# Side-chain substitutions in a minibinder against a PTS EIIA domain

The target is a PTS EIIA type-1 domain-containing protein from Bacillota, possibly just one domain of it: MNFLDKLIHKDNHSILAVTHGKVLHIEKIPDHAFSNRLIGDGLAIEINSPHIYAPCTGTINSIASTRHAFTILLENGVEILVHIGLNTSKPNEHDFNYHVNVGDHITPDTHILTLSQQFLHSHQFKVITPIIILNSHEHPIKIMTTSSYTKKGKTLFTYK

The starting minibinder has 69 residues: MTLAERLIVAGKKFVEKIAAMDELSDSEKVKKILEYTKKLKEYDLTPAEIRKVTRMTFLFFLMNQLPAN

Here is the predicted structure of the unmutated complex.
């Protein structure tokens, strides 16, 4: 493998938007566990569409019992939490239609889940969705997006 | 088991108790868990251990919320 081949195959330390929406920096998340970085470091997207894609390449490590959140384990040991909505009470199993299972390998092209229209409507199509590096002390964020709006697959942040 | 590992187990049990309290809102539950984690400074833990136990306690709450009946 020559020098140019190595450049195009180097590790990608980027976390991508799972869908499009407004970017909320972590201090603006209206939940103290997230905004005080007690869970880790990252940001949120106010999503308004039903399709959630993977933010990175890795393996689905867990899906919440109420199905509103999932974690991804990357080969380099980074752990990513995607938490769909805040203060979600009375979840309906049909609100979170998963297309993957725990243990599945995923890439940014992978369609992880589809949200019901009823769930989106009940949140007025403004579903605050934190995207967090759980072990951010070991993998601190290097560059954070400065955009106020993002699209599926755009870089949200990079990490070390 | 180390002290940190025992406190992670205790945190899971505390969270299970709080999560089952249907009379509390999600924000009230988060407050009680936050109060619980502030007491970790009273133990012989390193700062890294305090962060890990805190993170694991909140992660357990976030991933294991009780479904509506």
């Amino acid at each position: 493998m020559n020098f140019l081949d190595k450049l195009i195959h180097k590790d990608n330390h980027s976390i991508l938007a799972v869908t499009h929406g407004k970017v909320l920096h972590i201090e603006k998340i209206p939940d103290h566990a997230f905004s005080n970085r007690l869970i880790g470091d990252g940001l949120a997207i106010e999503i308004n569409s039903p399709h959630i894609y993977a933010p990175c390449t890795g393996t689905i490590n867990s899906i919440a019992s109420t199905r509103h959140a999932f974690t991804i384990l990357l080969e380099n040991g980074v752990e990513i939490l995607v938490h769909i909505g805040l203060n979600t009470s009375k979840p309906n199993e049909h609100d979170f239609n998963y297309h993957v299972n725990v243990g599945d390998h995923i890439t940014p092209d992978t369609h992880i889940l589809t949200l019901s229209q009823q769930f989106l409507h009940s949140h007025q199509f403004k579903v605050i969705t934190p995207i967090i590096i759980l072990n951010s002390h070991e993998h601190p964020i290097k560059i954070m997006t400065t955009s106020s709006y993002t699209k599926k697959g755009k870089t949200l942040f990079t990490y070390k | 088991m180390t002290l940190a590992e025992r406190l992670i187990v205790a945190g899971k049990k505390f969270v299970e108790k709080i999560a089952a309290m249907d009379e509390l809102s999600d924000s009230e539950k988060v407050k009680k868990i936050l109060e619980y984690t502030k007491k970790l400074k009273e133990y012989d833990l390193t700062p890294a251990e305090i962060r890990k136990v805190t993170r694991m306690t909140f992660l357990f709450f976030l991933m294991n919320q009780l479904p509506a009946n």

The site includes a hydrophobic patch (target Ala33, Phe34, Leu38 and Ile39), a strand-and-loop surface from target Ser62 to Thr71, and a polar loop at target Asn87 to Ser89. The binder meets it with helices 2 and 3 and the loop that follows. All structures and binding outcomes here are computed predictions, not measurements.

## Helix 2 and the hydrophobic patch

With Leu34Ile, the binder is predicted to hold the target more firmly. Both side chains rest against target Leu38 from helix 2, so the contacts don't explain the gain, though isoleucine's branching may fit better. This mutant becomes the current lead.

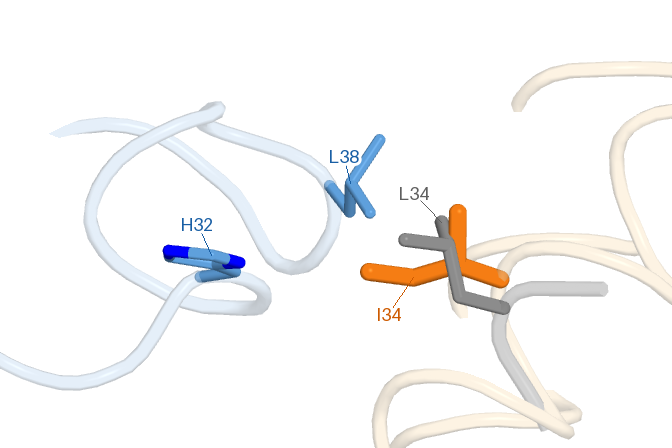
Leu34Ile beside target His32 and Leu38, with the old side chain gray, the new one orange and target residues blue. Here and below, any dashes link polar atoms that lie close in one sampled model; the text goes by what most predictions agree on, which may be fewer bonds.

Ile34Met, Phe58Asn, Leu66Met and Ala68Val together — predicted call: far worse. Binder Met34 loses target Leu38, and Asn58 on helix 3 keeps target Ile39 but gives up Ala33 and Leu38. The two new loop residues only graze the target. A polar asparagine on a hydrophobic patch is a plausible culprit, but its effect isn't isolated. The lead stays.

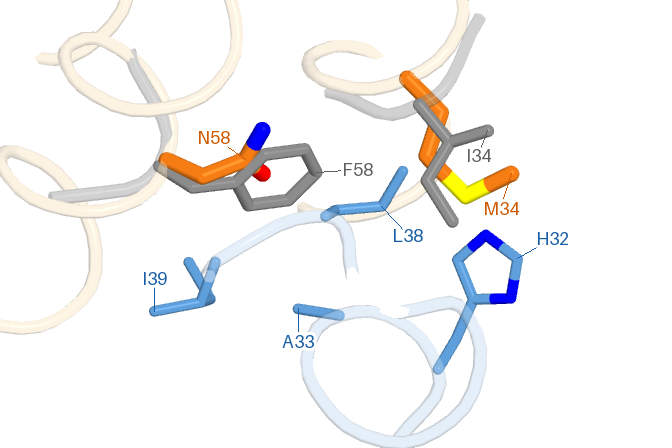
Phe58Asn and Ile34Met with target His32, Ala33, Leu38 and Ile39.

The Lys31Glu mutant's predicted affinity is higher than the current lead's. On helix 2, lysine has no lasting contact, whereas glutamate hydrogen-bonds to target His32. The gain could come from that bond or simply from removing a positive charge. Glu31 is carried forward.

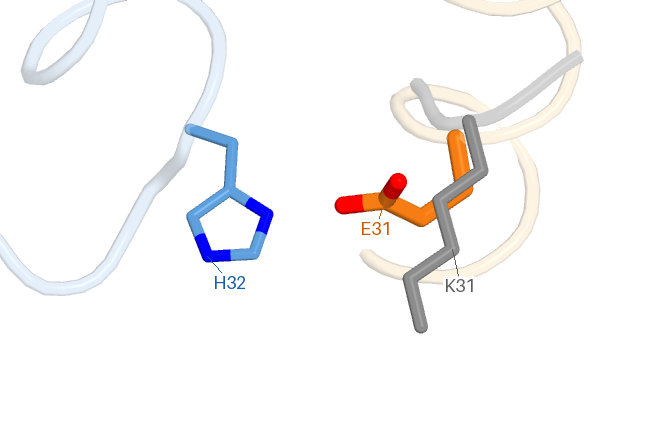
Lys31Glu next to target His32.

## The loop after helix 3

With Asp26Gln, Met63Ile, Asn64Thr and Ala68Leu, the modelled grip is far weaker. Binder Asp26 hydrogen-bonds to target Thr88 and Ser89, while glutamine only brushes that loop. Binder Met63 spreads over target Ser62, Ile63, Ala64, Ala69, Phe70 and Thr71, while the shorter isoleucine reaches just Ala64, Ala69 and Leu81 and loses a backbone bond to target Ser65. Binder Thr64 does bond to that serine, and Leu68 stays free. Lost methionine packing may matter most, though the substitutions can't be separated. None is kept.

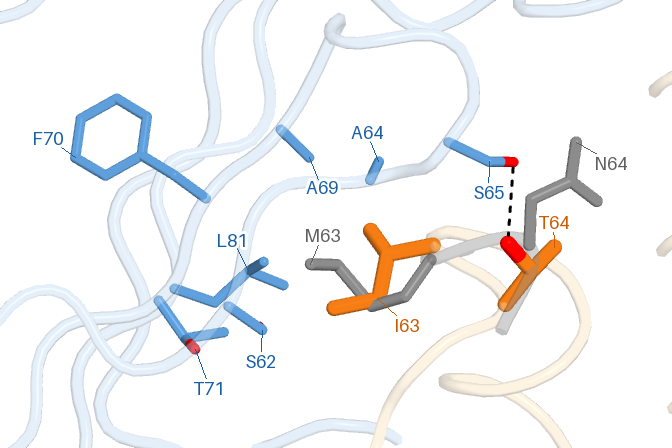
Met63Ile and Asn64Thr against target Ser62, Ala64, Ser65, Ala69, Phe70, Thr71 and Leu81.

Asn64Pro — predicted call: no real difference. Asparagine skims target Ser65, and proline makes a backbone hydrogen bond to it, but binder Met63 loses its own bond there. That looks like an even trade, and the lead is unchanged.

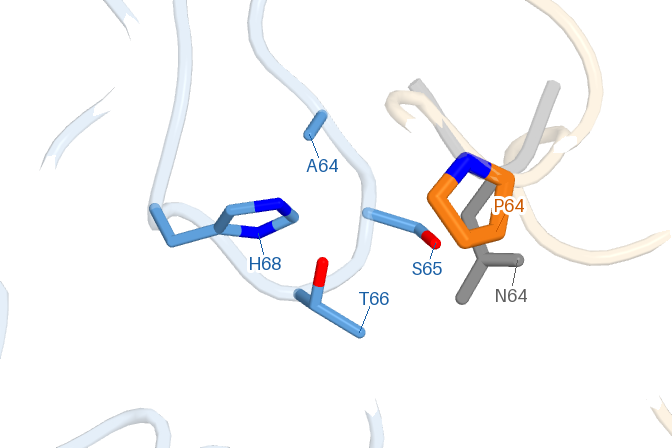
Asn64Pro near target Ala64, Ser65, Thr66 and His68.

The Ala68Gln mutant's computed affinity is about the same as the lead's. Neither side chain settles on the target from this spot in the binder's tail, so the added amide presumably finds no partner. Alanine stays.

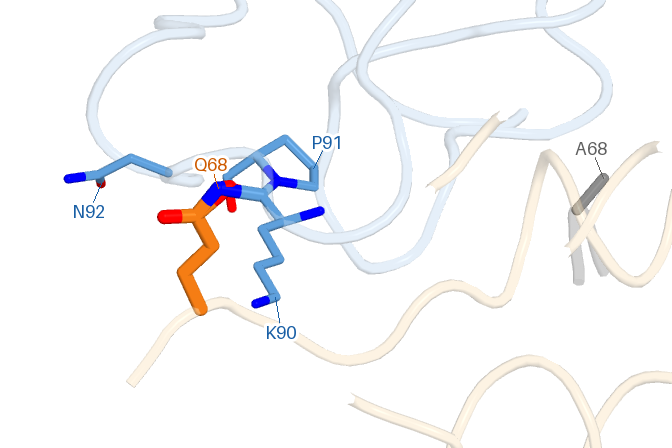
Ala68Gln, with the old binder laid onto the new pose, near target Lys90, Pro91 and Asn92.

## Helix 3 and its junction with the loop

With Phe58Leu, the binder is expected to hold on more tightly. Leucine covers the same target residues, Ala33, Leu38 and Ile39, but the pose shifts. Binder Glu31 now packs against target His32, while binder Leu62 and Met63 lose packing on target His83 and Ile63, respectively. Perhaps a smaller side chain that is still hydrophobic lets the helix seat better. This is the new lead.

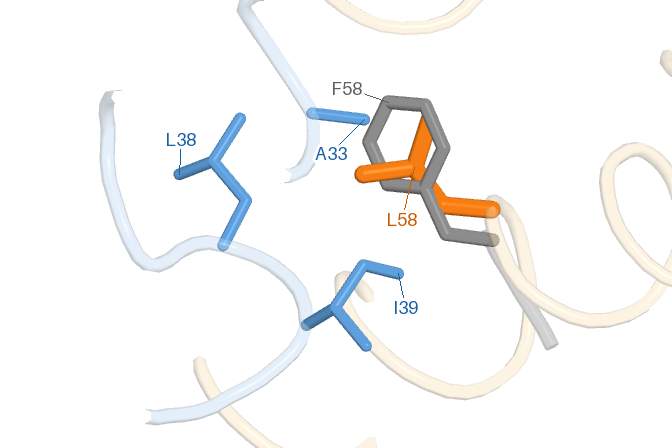
Phe58Leu against target Ala33, Leu38 and Ile39.

Met63Arg — predicted call: far worse. In the lead, methionine lies on target Ala64, Ala69 and Thr71. The arginine mutant has no reliable modelled placement, so its contacts can't be read. This largely nonpolar surface probably cannot compensate for burying a charge. Methionine is retained.

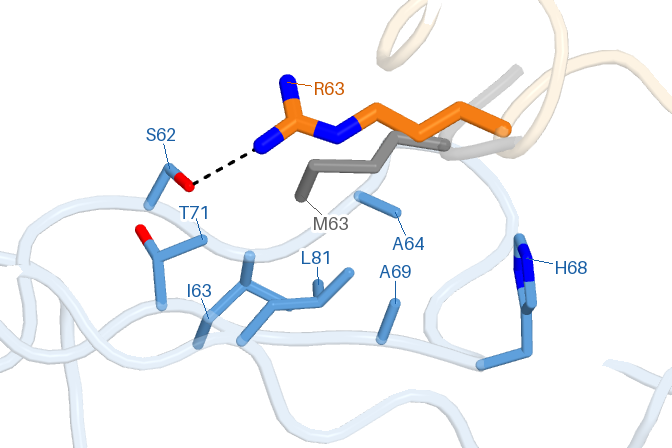
Met63Arg with target Ser62, Ile63, Ala64, His68, Ala69, Thr71 and Leu81.

The mutant combining Glu23Lys, Leu62Tyr, Asn64Pro and Gln65Met has a higher predicted affinity than the lead. Binder Tyr62 keeps leucine's contacts with target Phe34 and Ile39, adds packing on target Asp31, Ala33 and His83, and hydrogen-bonds to that aspartate. Binder Pro64 bonds backbone to backbone with target Ser65 and rests on Thr66 and His68. Binder Lys23 has no stable contact, Met65 only brushes the target, and the pose shifts again.

Tyrosine is the likeliest contributor, since its ring suits the hydrophobic patch and its hydroxyl suits the acidic rim, but it isn't tested alone. All four substitutions enter the lead.

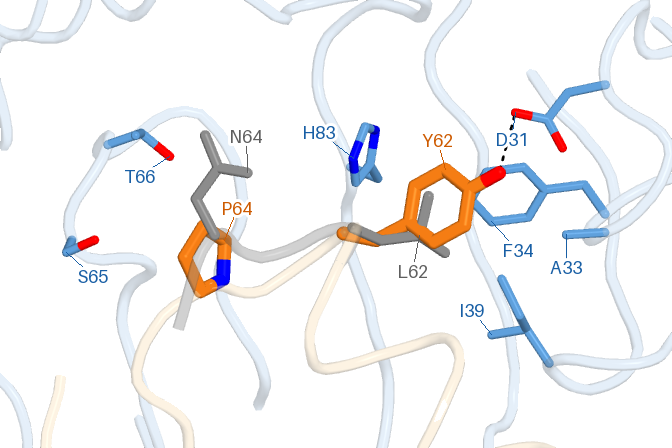
Leu62Tyr and Asn64Pro with target Asp31, Ala33, Phe34, Ile39, Ser65, Thr66 and His83.

## The polar rim and the tail

With Glu31Gly, the binder is predicted to hold the target about as firmly. Glycine gives up both the hydrogen bond and the packing with target His32. This suggests that the earlier Lys31Glu gain owes more to losing lysine, although the surrounding design has changed since. The lead keeps glutamate.

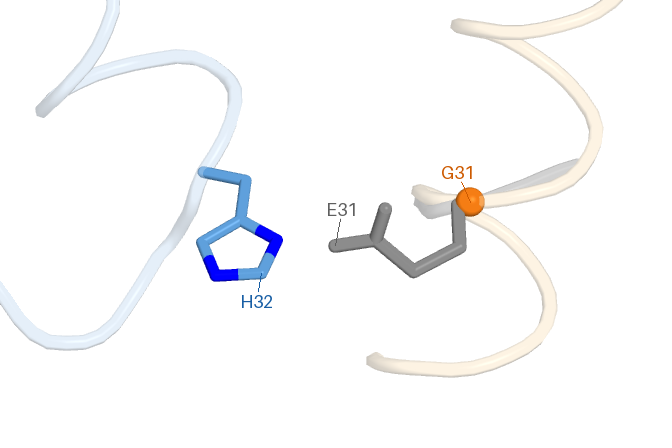
Glu31Gly beside target His32.

Asp26Met — predicted call: about level. From helix 2, aspartate contacts target Asn87 and hydrogen-bonds to Thr88 and Ser89, whereas methionine merely leans on Ser89. Exposed hydrogen bonds compete with water, which may be why these seem dispensable. Aspartate stays.

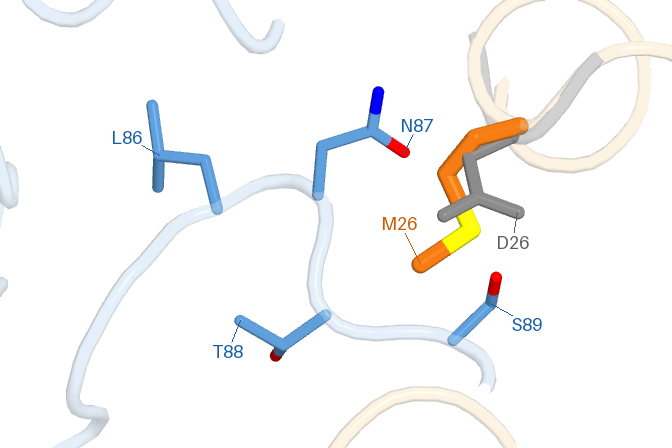
Asp26Met by target Leu86, Asn87, Thr88 and Ser89.

The Asn69Met mutant's modelled affinity roughly matches the lead's. This is the binder's last residue, and neither version engages the target steadily, so there is probably little to gain or lose. It isn't adopted.

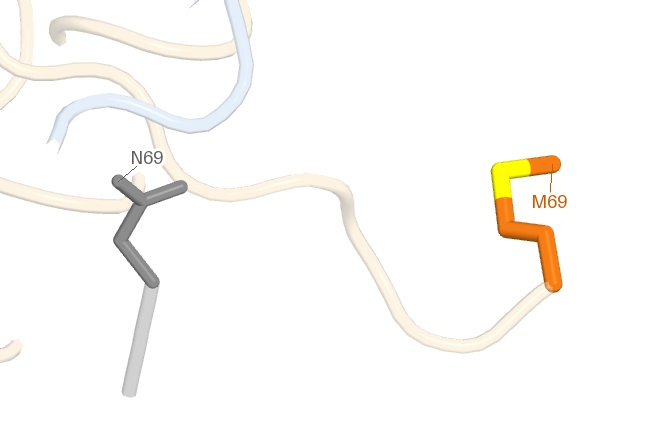
Asn69Met, with the old binder laid onto the new pose and no target residue close enough to draw.

With Glu31Gln, the predicted hold is essentially unchanged. The neutral amide only grazes target His32, where glutamate bonds and packs, so a negative charge appears unnecessary here. The lead stands.

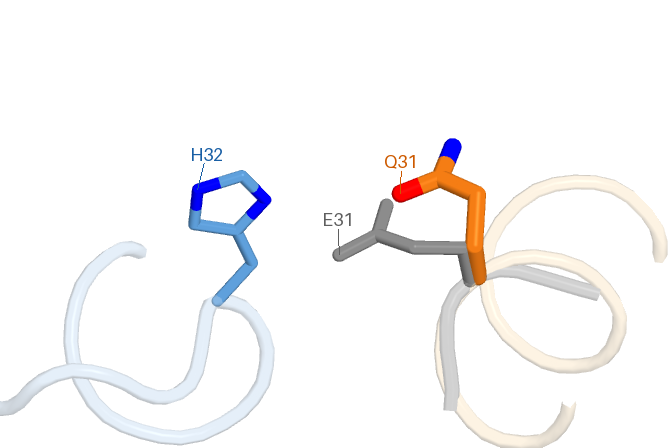
Glu31Gln alongside target His32.

Arg51Pro — predicted call: no clear difference. On helix 3, proline still packs against target His137 but loses arginine's hydrogen bond to it. Proline often disrupts helices, and it may be tolerated here because it sits early in one. Arginine is kept.

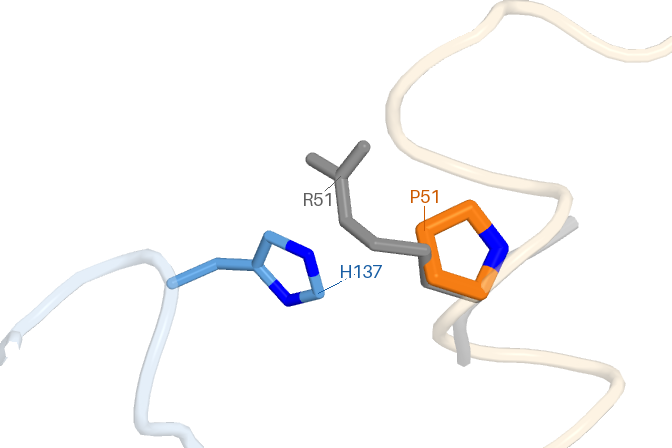
Arg51Pro next to target His137.

The Glu31Asp mutant's expected affinity is on a par with the lead's. The shorter acid still hydrogen-bonds to target His32, though without glutamate's packing. Side-chain length seems to matter little here, and glutamate remains.

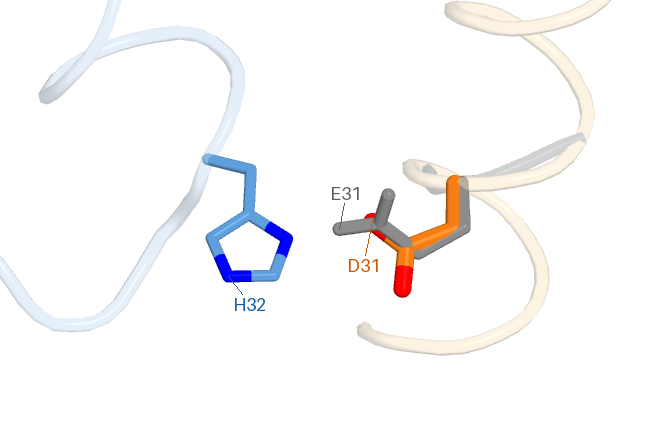
Glu31Asp near target His32.

## Helix 3 on the hydrophobic patch

With Asp26Glu, Leu58Phe, Tyr62Ile and Asn69Thr, the binder is predicted to hold far less firmly. Binder Ile62 keeps target Phe34, Ile39 and His83 but loses Ala33 and the bond to target Asp31. Binder Phe58 touches the same residues as leucine, Glu26 keeps part of its hold on the polar loop, and Thr69 stays free. Binder Ile34 also slips off target His32 and Ala33. Losing tyrosine and undoing the favorable Phe58Leu are plausible causes, though their shares are unknown. The lead is retained.

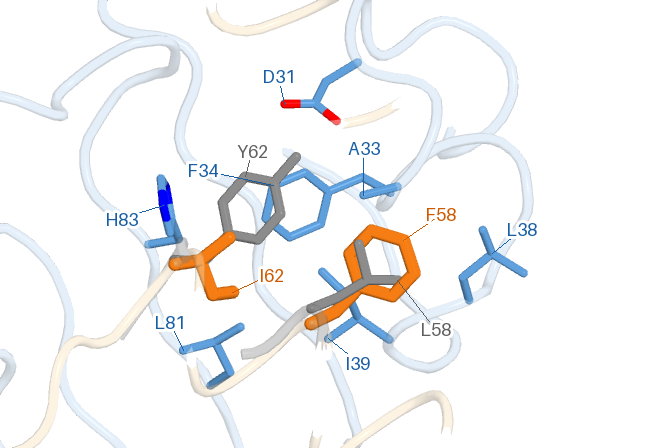
Tyr62Ile and Leu58Phe with target Asp31, Ala33, Phe34, Leu38, Ile39, Leu81 and His83.

## The whole interface

The best design carries Glu23Lys, Lys31Glu, Leu34Ile, Phe58Leu, Leu62Tyr, Asn64Pro and Gln65Met. It is predicted to bind far better than the start, with a confidently modelled interface.

Its sequence is: MTLAERLIVAGKKFVEKIAAMDKLSDSEKVEKIIEYTKKLKEYDLTPAEIRKVTRMTLLFFYMPMLPAN

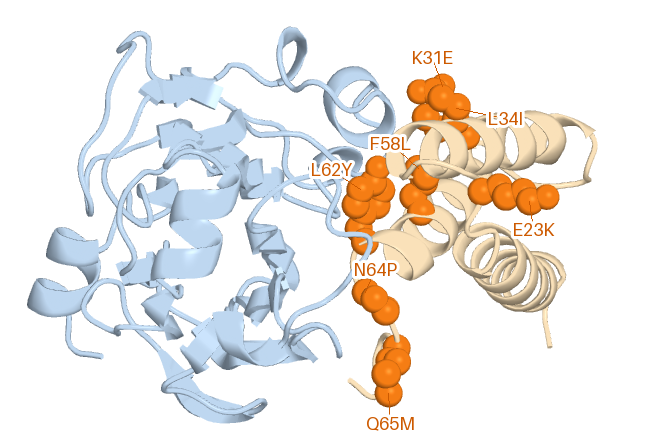
The final complex, with the target pale blue, the binder pale orange and side chains that differ from the start as orange spheres.

The predictions favor a hydrophobic center built from binder positions 34, 58, 62 and 63. Isoleucine at 34 and leucine at 58 suit the patch around target Leu38, each supported by a single substitution. Tyrosine at 62, supported only in combination, links that patch to target Asp31. Position 63 favors a long, flexible, nonpolar methionine across the surface around target Ala69.

The rim is more forgiving. Binder position 31 accepts glutamate, aspartate, glutamine or glycine, and the single substitutions at 26, 51, 64, 68 and 69 change little. The predictions argue against arginine at 63, lysine at 31 and phenylalanine at 58 and, less certainly because they come with other changes, against asparagine at 58 and isoleucine at 62 or 63.